The target is the YcgL domain-containing protein KDI52_06565 from a Xanthomonadales bacterium, or possibly one domain of it. Its site combines exposed hydrophobic side chains with charged and polar neighbours, and the binder, a 92-residue miniprotein, meets it with two helices.

Target sequence: MICQVYRSDTKEGLYLYLSDNEQIEDLQPELLKLIGKYTHVMELDLNSRSQLAQADIEKVKQSLSENGYYLQFPPDPVKNVLKYT

Starting binder: SQQQQQLKQMILKLLMQIRKIINAIVEIQKFFQQILKDLQKSAKKAKKKKKKKLKKLAKQIQQRMQQTMQQLKKKLKELLKELKEALKKLHQ

Predicted structure:
């Protein structure tokens, strides 16, 4: 299962995994507003065991199958807000 | 004294952190509430499968917003307590 990974340039720590058969421009406008400006990071083969976040892989696969995308929110918003203090 | 100078530096750091947390609470809540409002509006217009997907997305975003606010408010309470204790020590 191949997906395209995008990073939000405006929402630190927010990532979008997109099914390879989906185009990011075709996502719901509200989802695109949430992500804001974005950058393509990588292509990812979710069936490869080389990926680091294996605890999240099954959630990502399920969401890609059901919805065509997966949103990954920052795990620690307090740390992100206080990063440079 | 060195101890008072360290205490003053800690108070300044706490004030900076408190300001950042409060700003984050306000800005994040405004942003998520606008997204949720827009999703609810789109879900009213949508039929069956699209409506279900939009409601699922709205629920995910609402839950994430609540979790984020809870964490930020918890940290704010902790920082305010630390500030109160530091101010008390400074006035001894």
């Amino acid at each position: 299962m191949i997906c395209q990974v995008y990073r939000s340039d405006t929402k630190e720590g927010l990532y979008l995994y997109l099914s390879d058969n989906e185009q990011i421009e075709d996502l719901q406008p509200e989802l695109l507003k949430l992500i804001g400006k974005y950058t393509h990071v990588m292509e990812l083969d979710l069936n490869s065991r080389s990926q680091l976040a294996q605890a999240d892989i099954e959630k990502v696969k399920q969401s890609l199958s059901e919805n065509g995308y997966y949103l990954q929110f920052p795990p620690d918003p307090v740390k992100n807000v206080l990063k440079y203090t | 004294s060195q101890q008072q100078q360290q205490l003053k530096q800690m108070i300044l750091k706490l004030l900076m952190q408190i300001r950042k947390i409060i700003n984050a609470i306000v800005e994040i809540q405004k942003f998520f509430q606008q997204i949720l409002k827009d999703l609810q509006k789109s879900a009213k217009k949508a039929k069956k499968k699209k409506k279900k997907k939009l409601k699922k997305l709205a629920k995910q975003i609402q839950q994430r917003m609540q979790q984020t606010m809870q964490q930020l408010k918890k940290k704010l309470k902790e920082l305010l307590k630390e500030l109160k204790e530091a101010l008390k020590k400074l006035h001894q």

The site includes the target's helical stretches at E30 to L34 and P77 to L82, along with loop residues K11, F73, P74 and T85. All structures and binding outcomes here come from a computer model, not from experiment. Each design makes substitutions in the working design, the best binder so far, and is compared with it.

## Design 1: Q34→N, K50→G

Binder Q34 grazes target K33, and binder K50 grazes target Q28. What happens when both are shortened?

Prediction: The design is less likely to bind, by the model, and is set aside. Neither new residue keeps a steady contact. The light contacts may matter, or glycine may loosen helix 2; the substitutions cannot be judged separately.

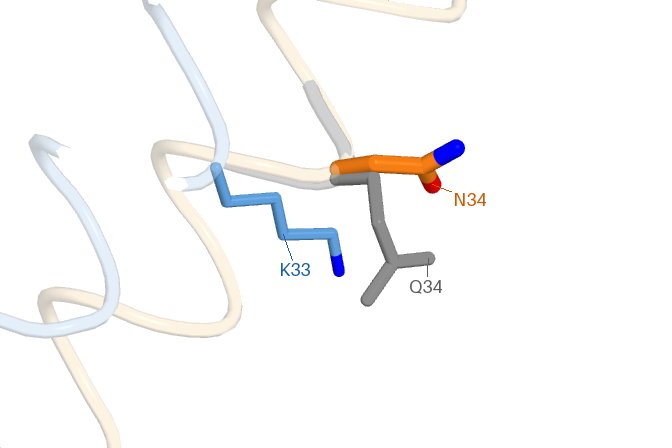
Binder Q34→N beside target K33, with the old side chain in gray, the new one in orange and target residues in blue. Each close-up shows one of several predicted models, with close polar atoms joined by dashes; the text counts only contacts that most of the models share.

## Design 2: I35→A

I35, in the binder's helix 1, rests against target K33. How does alanine fare there?

Prediction: It comes out behind in the prediction. A35 only brushes target L34, and binder F32 loses its contact with that leucine. Despite gains elsewhere, a methyl group probably leaves this spot underfilled.

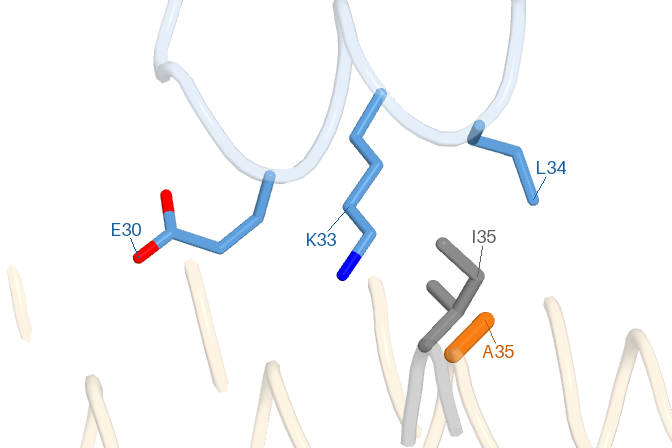
Binder I35→A with target E30, K33 and L34.

## Design 3: I21→T, L39→F

In helix 1, binder I21 lies against target V81 and L82, and binder L39 against target E30. What follows from making one more polar and the other aromatic?

Prediction: The pair is predicted to impair binding severely, and the model cannot place the binder with confidence. Threonine may weaken a hydrophobic contact, or phenylalanine may crowd its neighbours.

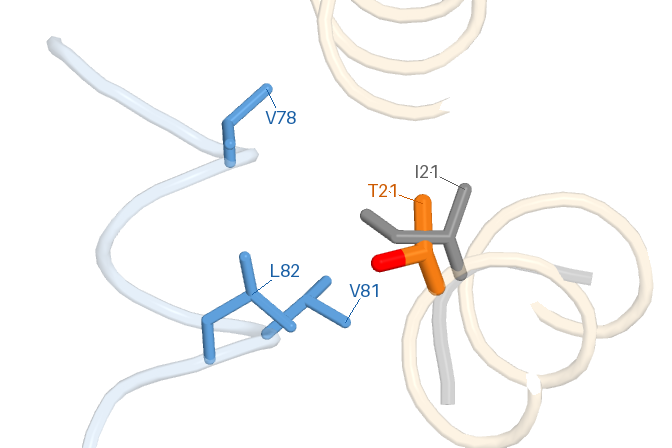
Binder I21→T, laid onto the working design's pose, with target V78, V81 and L82.

## Design 4: Q60→I

Q60, in the binder's helix 2, sits against target F73. What does isoleucine do in its place?

Prediction: It is predicted to improve binding, and this becomes the working design. I60 keeps the F73 contact, while binder I35 now meets target L34 and binder L57 meets target L31. A hydrocarbon side chain plausibly suits the aromatic ring better than a polar amide does.

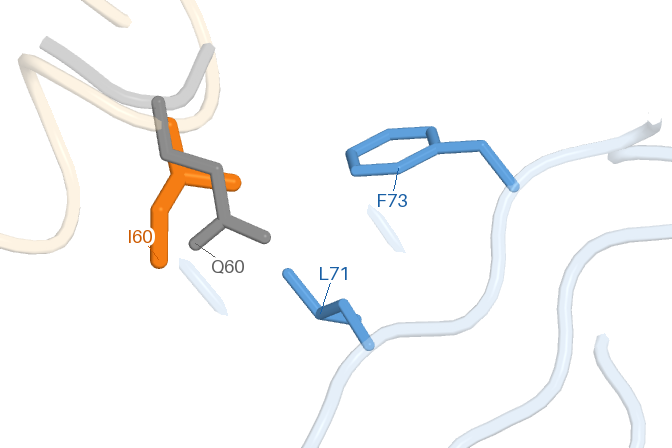
Binder Q60→I with target L71 and F73.

## Design 5: F31→W

Binder F31, in helix 1, touches target K11 and L34. How does a larger ring affect the fit?

Prediction: The design falls far behind in the prediction. W31 touches the same residues, but target F73 now meets binder F32 instead of I60. The bulkier indole may disturb how the helices sit.

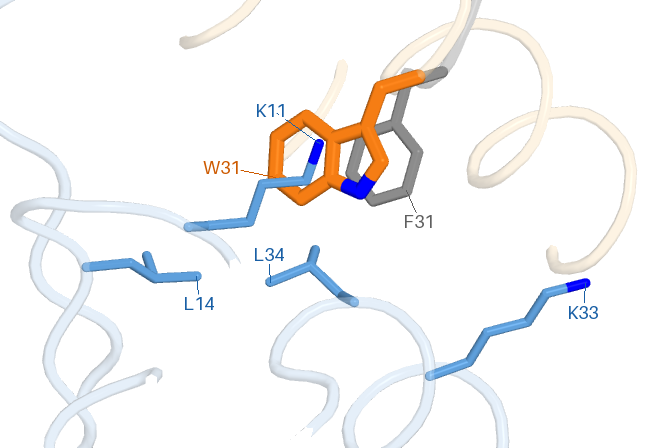
Binder F31→W with target K11, L14, K33 and L34.

## Design 6: I21→L

Binder I21 contacts target V81 and L82. Does it matter where its side chain branches?

Prediction: Leucine is predicted to be tolerated, with no clear gain, so I21 stays. L21 touches both residues more lightly, and binder I35 loses target L34. Keeping the size and hydrophobicity seems to be enough.

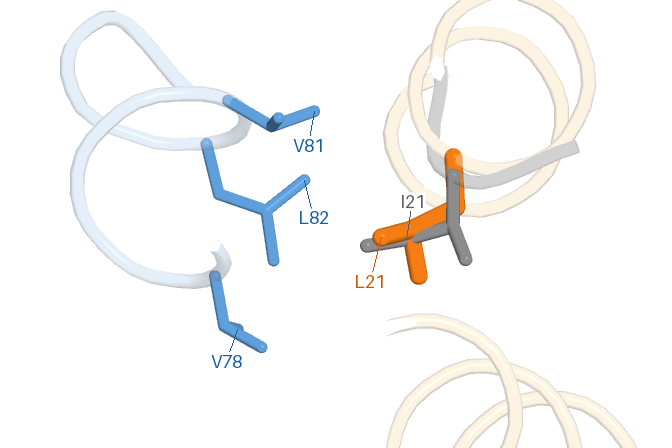
Binder I21→L with target V78, V81 and L82.

## Design 7: F31→W, S42→A

Binder F31 meets target K11 and L34, while binder S42 hydrogen-bonds to target E30. What do these substitutions do together?

Prediction: By the model, the binder is much less likely to bind. A42 touches E30 but has no hydroxyl to bond with, and I60 again gives up target F73 to F32. Tryptophan alone causes a large drop, so alanine's share is unknown.

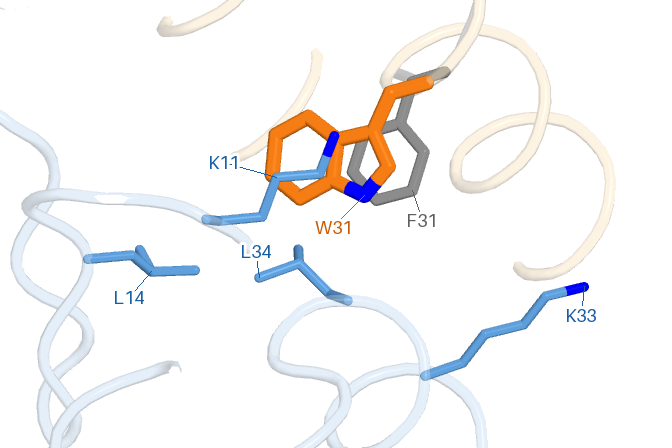
Binder F31→W with target K11, L14, K33 and L34.

## Design 8: I21→Q

Binder I21 faces the hydrocarbon side chains of target V81 and L82. How does glutamine compare?

Prediction: It is predicted to be highly damaging, and no reliable binding arrangement emerges. With leucine tolerated and the threonine-containing design also far behind, position 21 appears to need a nonpolar side chain.

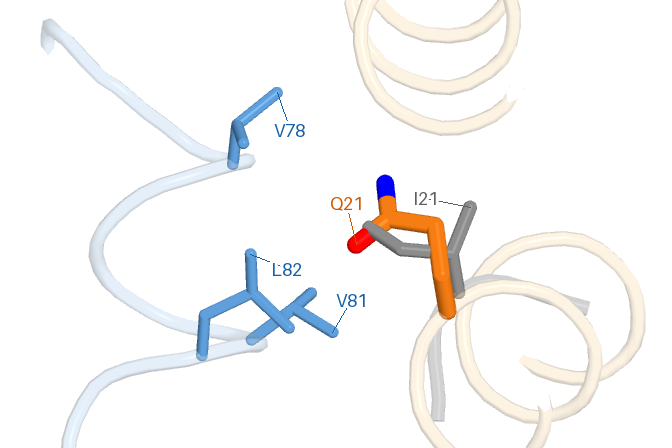
Binder I21→Q, laid onto the working design's pose, with target V78, V81 and L82.

## Design 9: N23→R, D38→I

In helix 1, binder N23 has no steady target contact, and binder D38 forms a salt bridge with target K33. What comes of adding one charge and removing another?

Prediction: The design comes out far behind in the prediction. The binder shifts, R23 remains without a steady partner, and I38 lies against target E30 and L34. Losing the salt bridge is a plausible cause, though binder S42 also loses its hydrogen bond and arginine's role is not isolated.

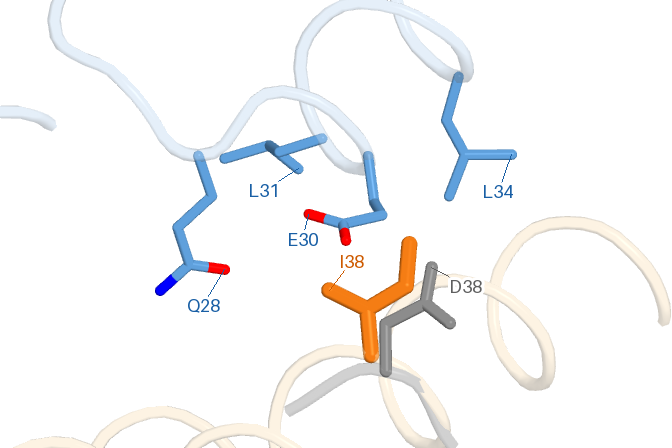
Binder D38→I, with the old binder laid onto the new pose, and target Q28, E30, L31 and L34.

## Design 10: I35→T

In the working design, binder I35 leans on target L34. What is the effect of threonine, which is also branched but carries a hydroxyl?

Prediction: The model expects it to impair binding greatly. T35 hardly reaches L34, and binder Q17 loses its packing against target T85. Taken with alanine, this suggests that position 35 needs hydrophobic bulk.

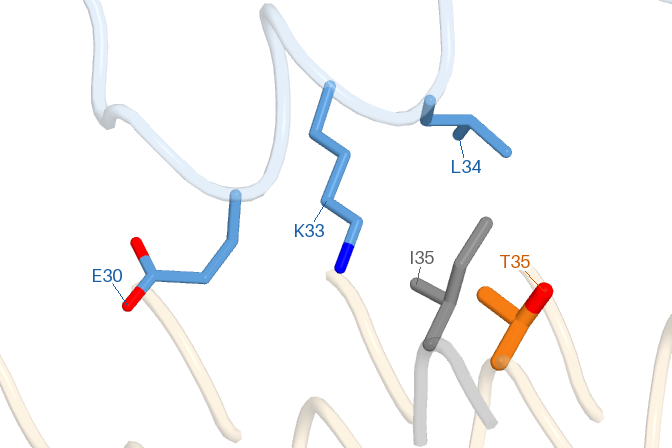
Binder I35→T with target E30, K33 and L34.

## Design 11: D38→L

Binder D38 pairs with the positive charge of target K33. How does leucine perform here on its own?

Prediction: Binding becomes much less likely, by the model. L38 touches target E30 and K33 but cannot form a salt bridge, and binder I60 loses target F73. Both hydrophobic replacements for D38 belong to designs far behind, which points to the charge pair as important.

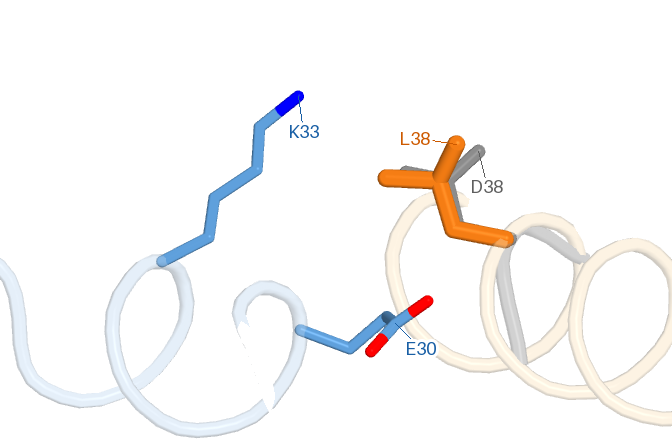
Binder D38→L with target E30 and K33.

## Design 12: I61→Y

Binder I61 reaches from helix 2 to target L34. What happens with tyrosine?

Prediction: The substitution is predicted to be very damaging, leaving the binder's placement uncertain. Binder F31, F32 and I35 already gather around L34, so there may be no room for a large ring with a polar tip.

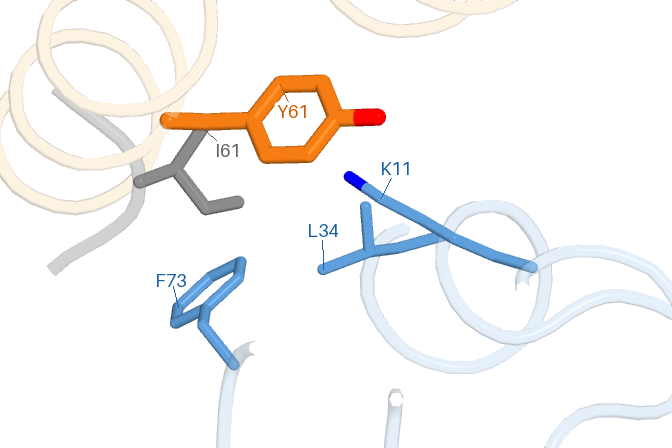
Binder I61→Y with target K11, L34 and F73.

## Design 13: F31→W, F32→Y

Binder F31 and F32 both touch target L34, and F31 also touches target K11. What if both rings change?

Prediction: This design trails by a wide margin in the prediction. W31 retains its partners, while Y32 leaves L34 and skims target F73. Tryptophan could account for the whole drop, so little can be concluded about tyrosine.

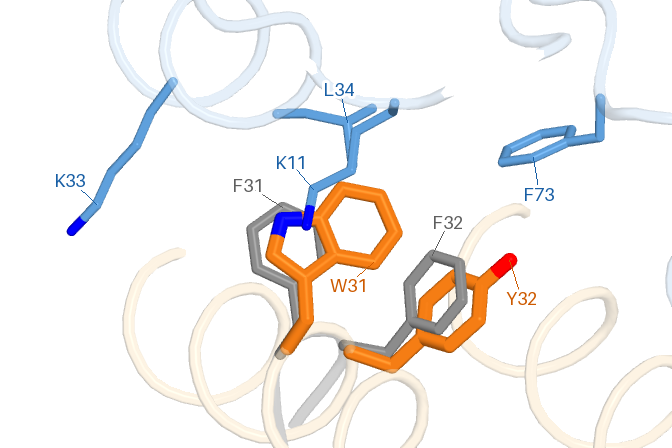
Binder F31→W and F32→Y with target K11, K33, L34 and F73.

## Design 14: A46→K, K89→E

Neither A46, in the binder's loop, nor K89, in its helix 2, steadily touches the target. Does changing their charges matter?

Prediction: The pair is predicted to impair binding sharply. Neither new residue makes a steady contact, although target F73 switches from binder I60 to F32. The contacts do not explain how these substitutions act.

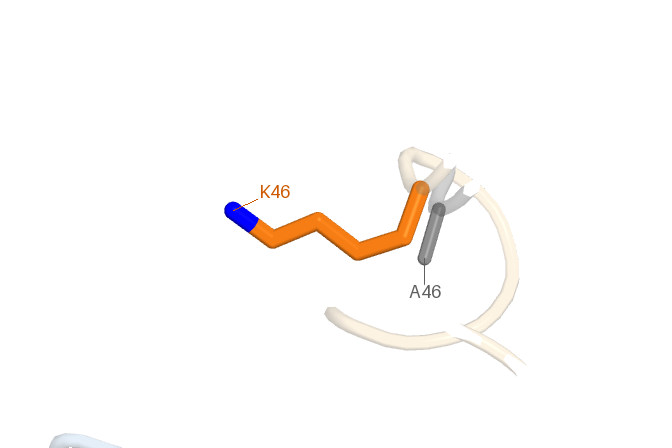
Binder A46→K, with no target residue close enough to be drawn.

## Design 15: M10→F, F32→Y

In helix 1, binder M10 has no steady target contact, and binder F32 rests on target L34. How do phenylalanine and tyrosine fare in their places?

Prediction: The design is more likely to bind, by the model, and both substitutions enter the working design. Y32 stays on L34, F10 has no steady target partner, and binder K56 gains a hydrogen bond to target N67. A subtle change in how the helices sit could be responsible, but neither substitution can be credited alone.

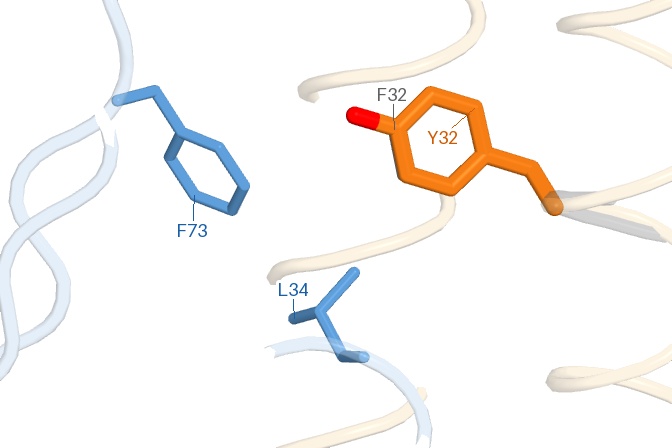
Binder F32→Y with target L34 and F73.

## Design 16: R64→Q, K75→A

In helix 2, binder R64 touches target F73 and P74 and hydrogen-bonds to the P74 backbone. Binder K75 touches target V78 and L82. What does shortening both do?

Prediction: The pair is predicted to be tolerated, leaving binding about level, and the working design is unchanged. Q64 keeps only F73, and A75 only V78. The lost contacts, including the hydrogen bond, apparently contribute little.

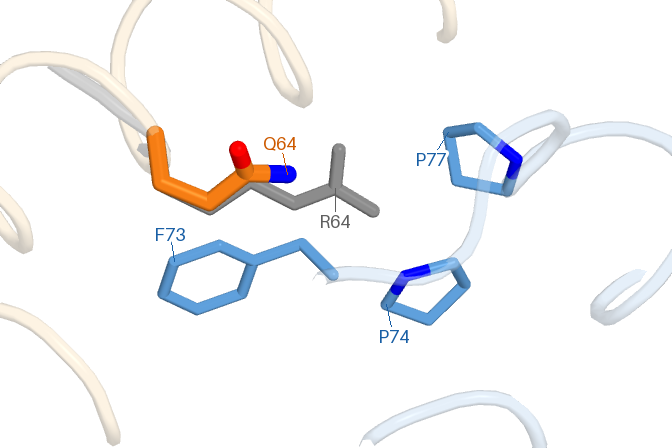
Binder R64→Q with target F73, P74 and P77.

## Design 17: F31→W, L72→Q

Binder F31 contacts target K11 and L34, and binder L72, in helix 2, contacts target V78. What results from this combination?

Prediction: The model finds binding far less likely and settles on no dependable complex. Every design with W31 has dropped steeply. Glutamine against a valine may add to the cost, but it is not tested alone.

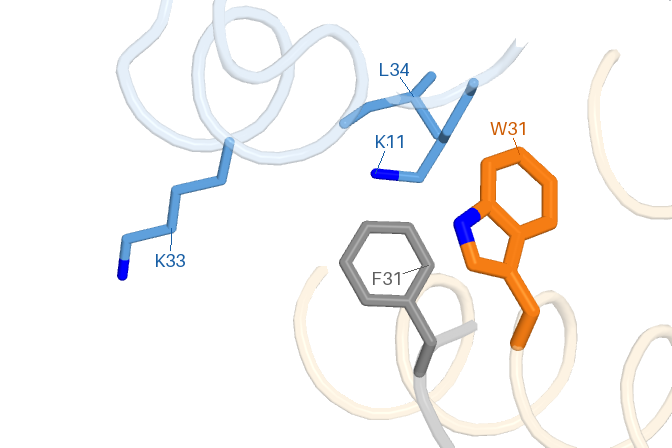
Binder F31→W with target K11, K33 and L34.

## Design 18: A24→M

Binder A24, in helix 1, sits against target V81. What does a longer hydrophobic side chain do?

Prediction: Methionine is predicted to be strongly damaging and is not kept. M24 still touches V81, but the hydrogen bond from binder K56 to target N67 disappears. Alanine probably permits a close approach that methionine obstructs.

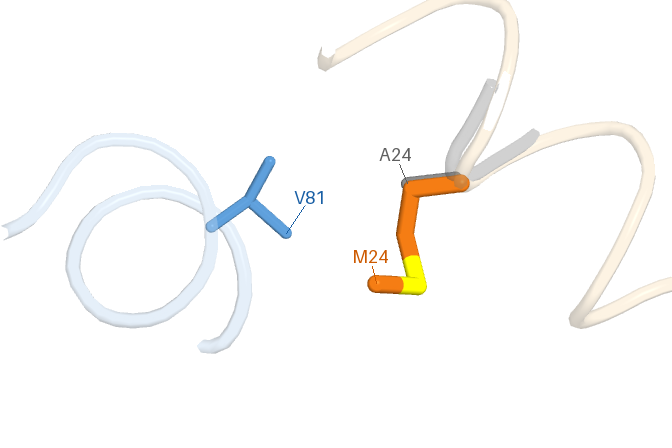
Binder A24→M with target V81.

## The final design

Design 15 is the best overall. It carries M10→F, F32→Y and Q60→I, has a confidently modelled interface, and comes out far ahead of the starting binder in the prediction.

Final binder: SQQQQQLKQFILKLLMQIRKIINAIVEIQKFYQQILKDLQKSAKKAKKKKKKKLKKLAKIIQQRMQQTMQQLKKKLKELLKELKEALKKLHQ

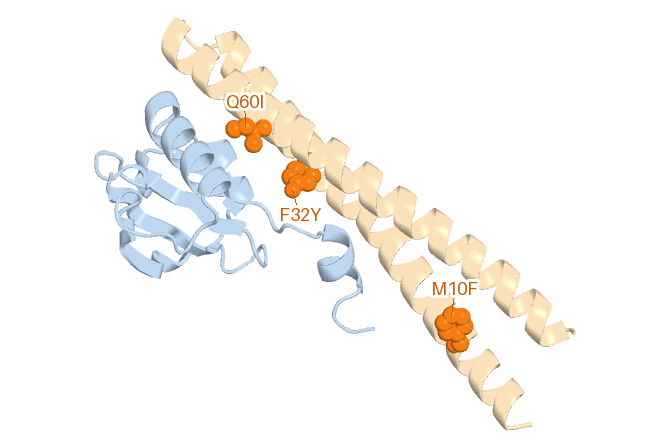
The final complex, with the target in pale blue, the binder in pale orange and side chains that differ from the start as orange spheres.

## What this target wants

The predictions favor closely fitted hydrophobic side chains around target L34: phenylalanine at binder position 31 and isoleucines at 35 and 61. Position 32 adds an aromatic ring, with tyrosine favored when introduced together with F10. Against target F73, isoleucine is preferred to glutamine at binder position 60. Target V81 and L82 call for isoleucine or leucine at binder position 21, and V81 for a small residue at 24.

Among polar contacts, the predictions favor keeping binder D38 opposite target K33, whereas binder R64 and K75 can be shortened together at little predicted cost. They argue against extra bulk at binder positions 24, 31 and 61, polar side chains at 21, small or polar ones at 35, and hydrophobic ones at 38. Positions without target contacts also deserve care, since changing binder 46 and 89 together is predicted to be very costly.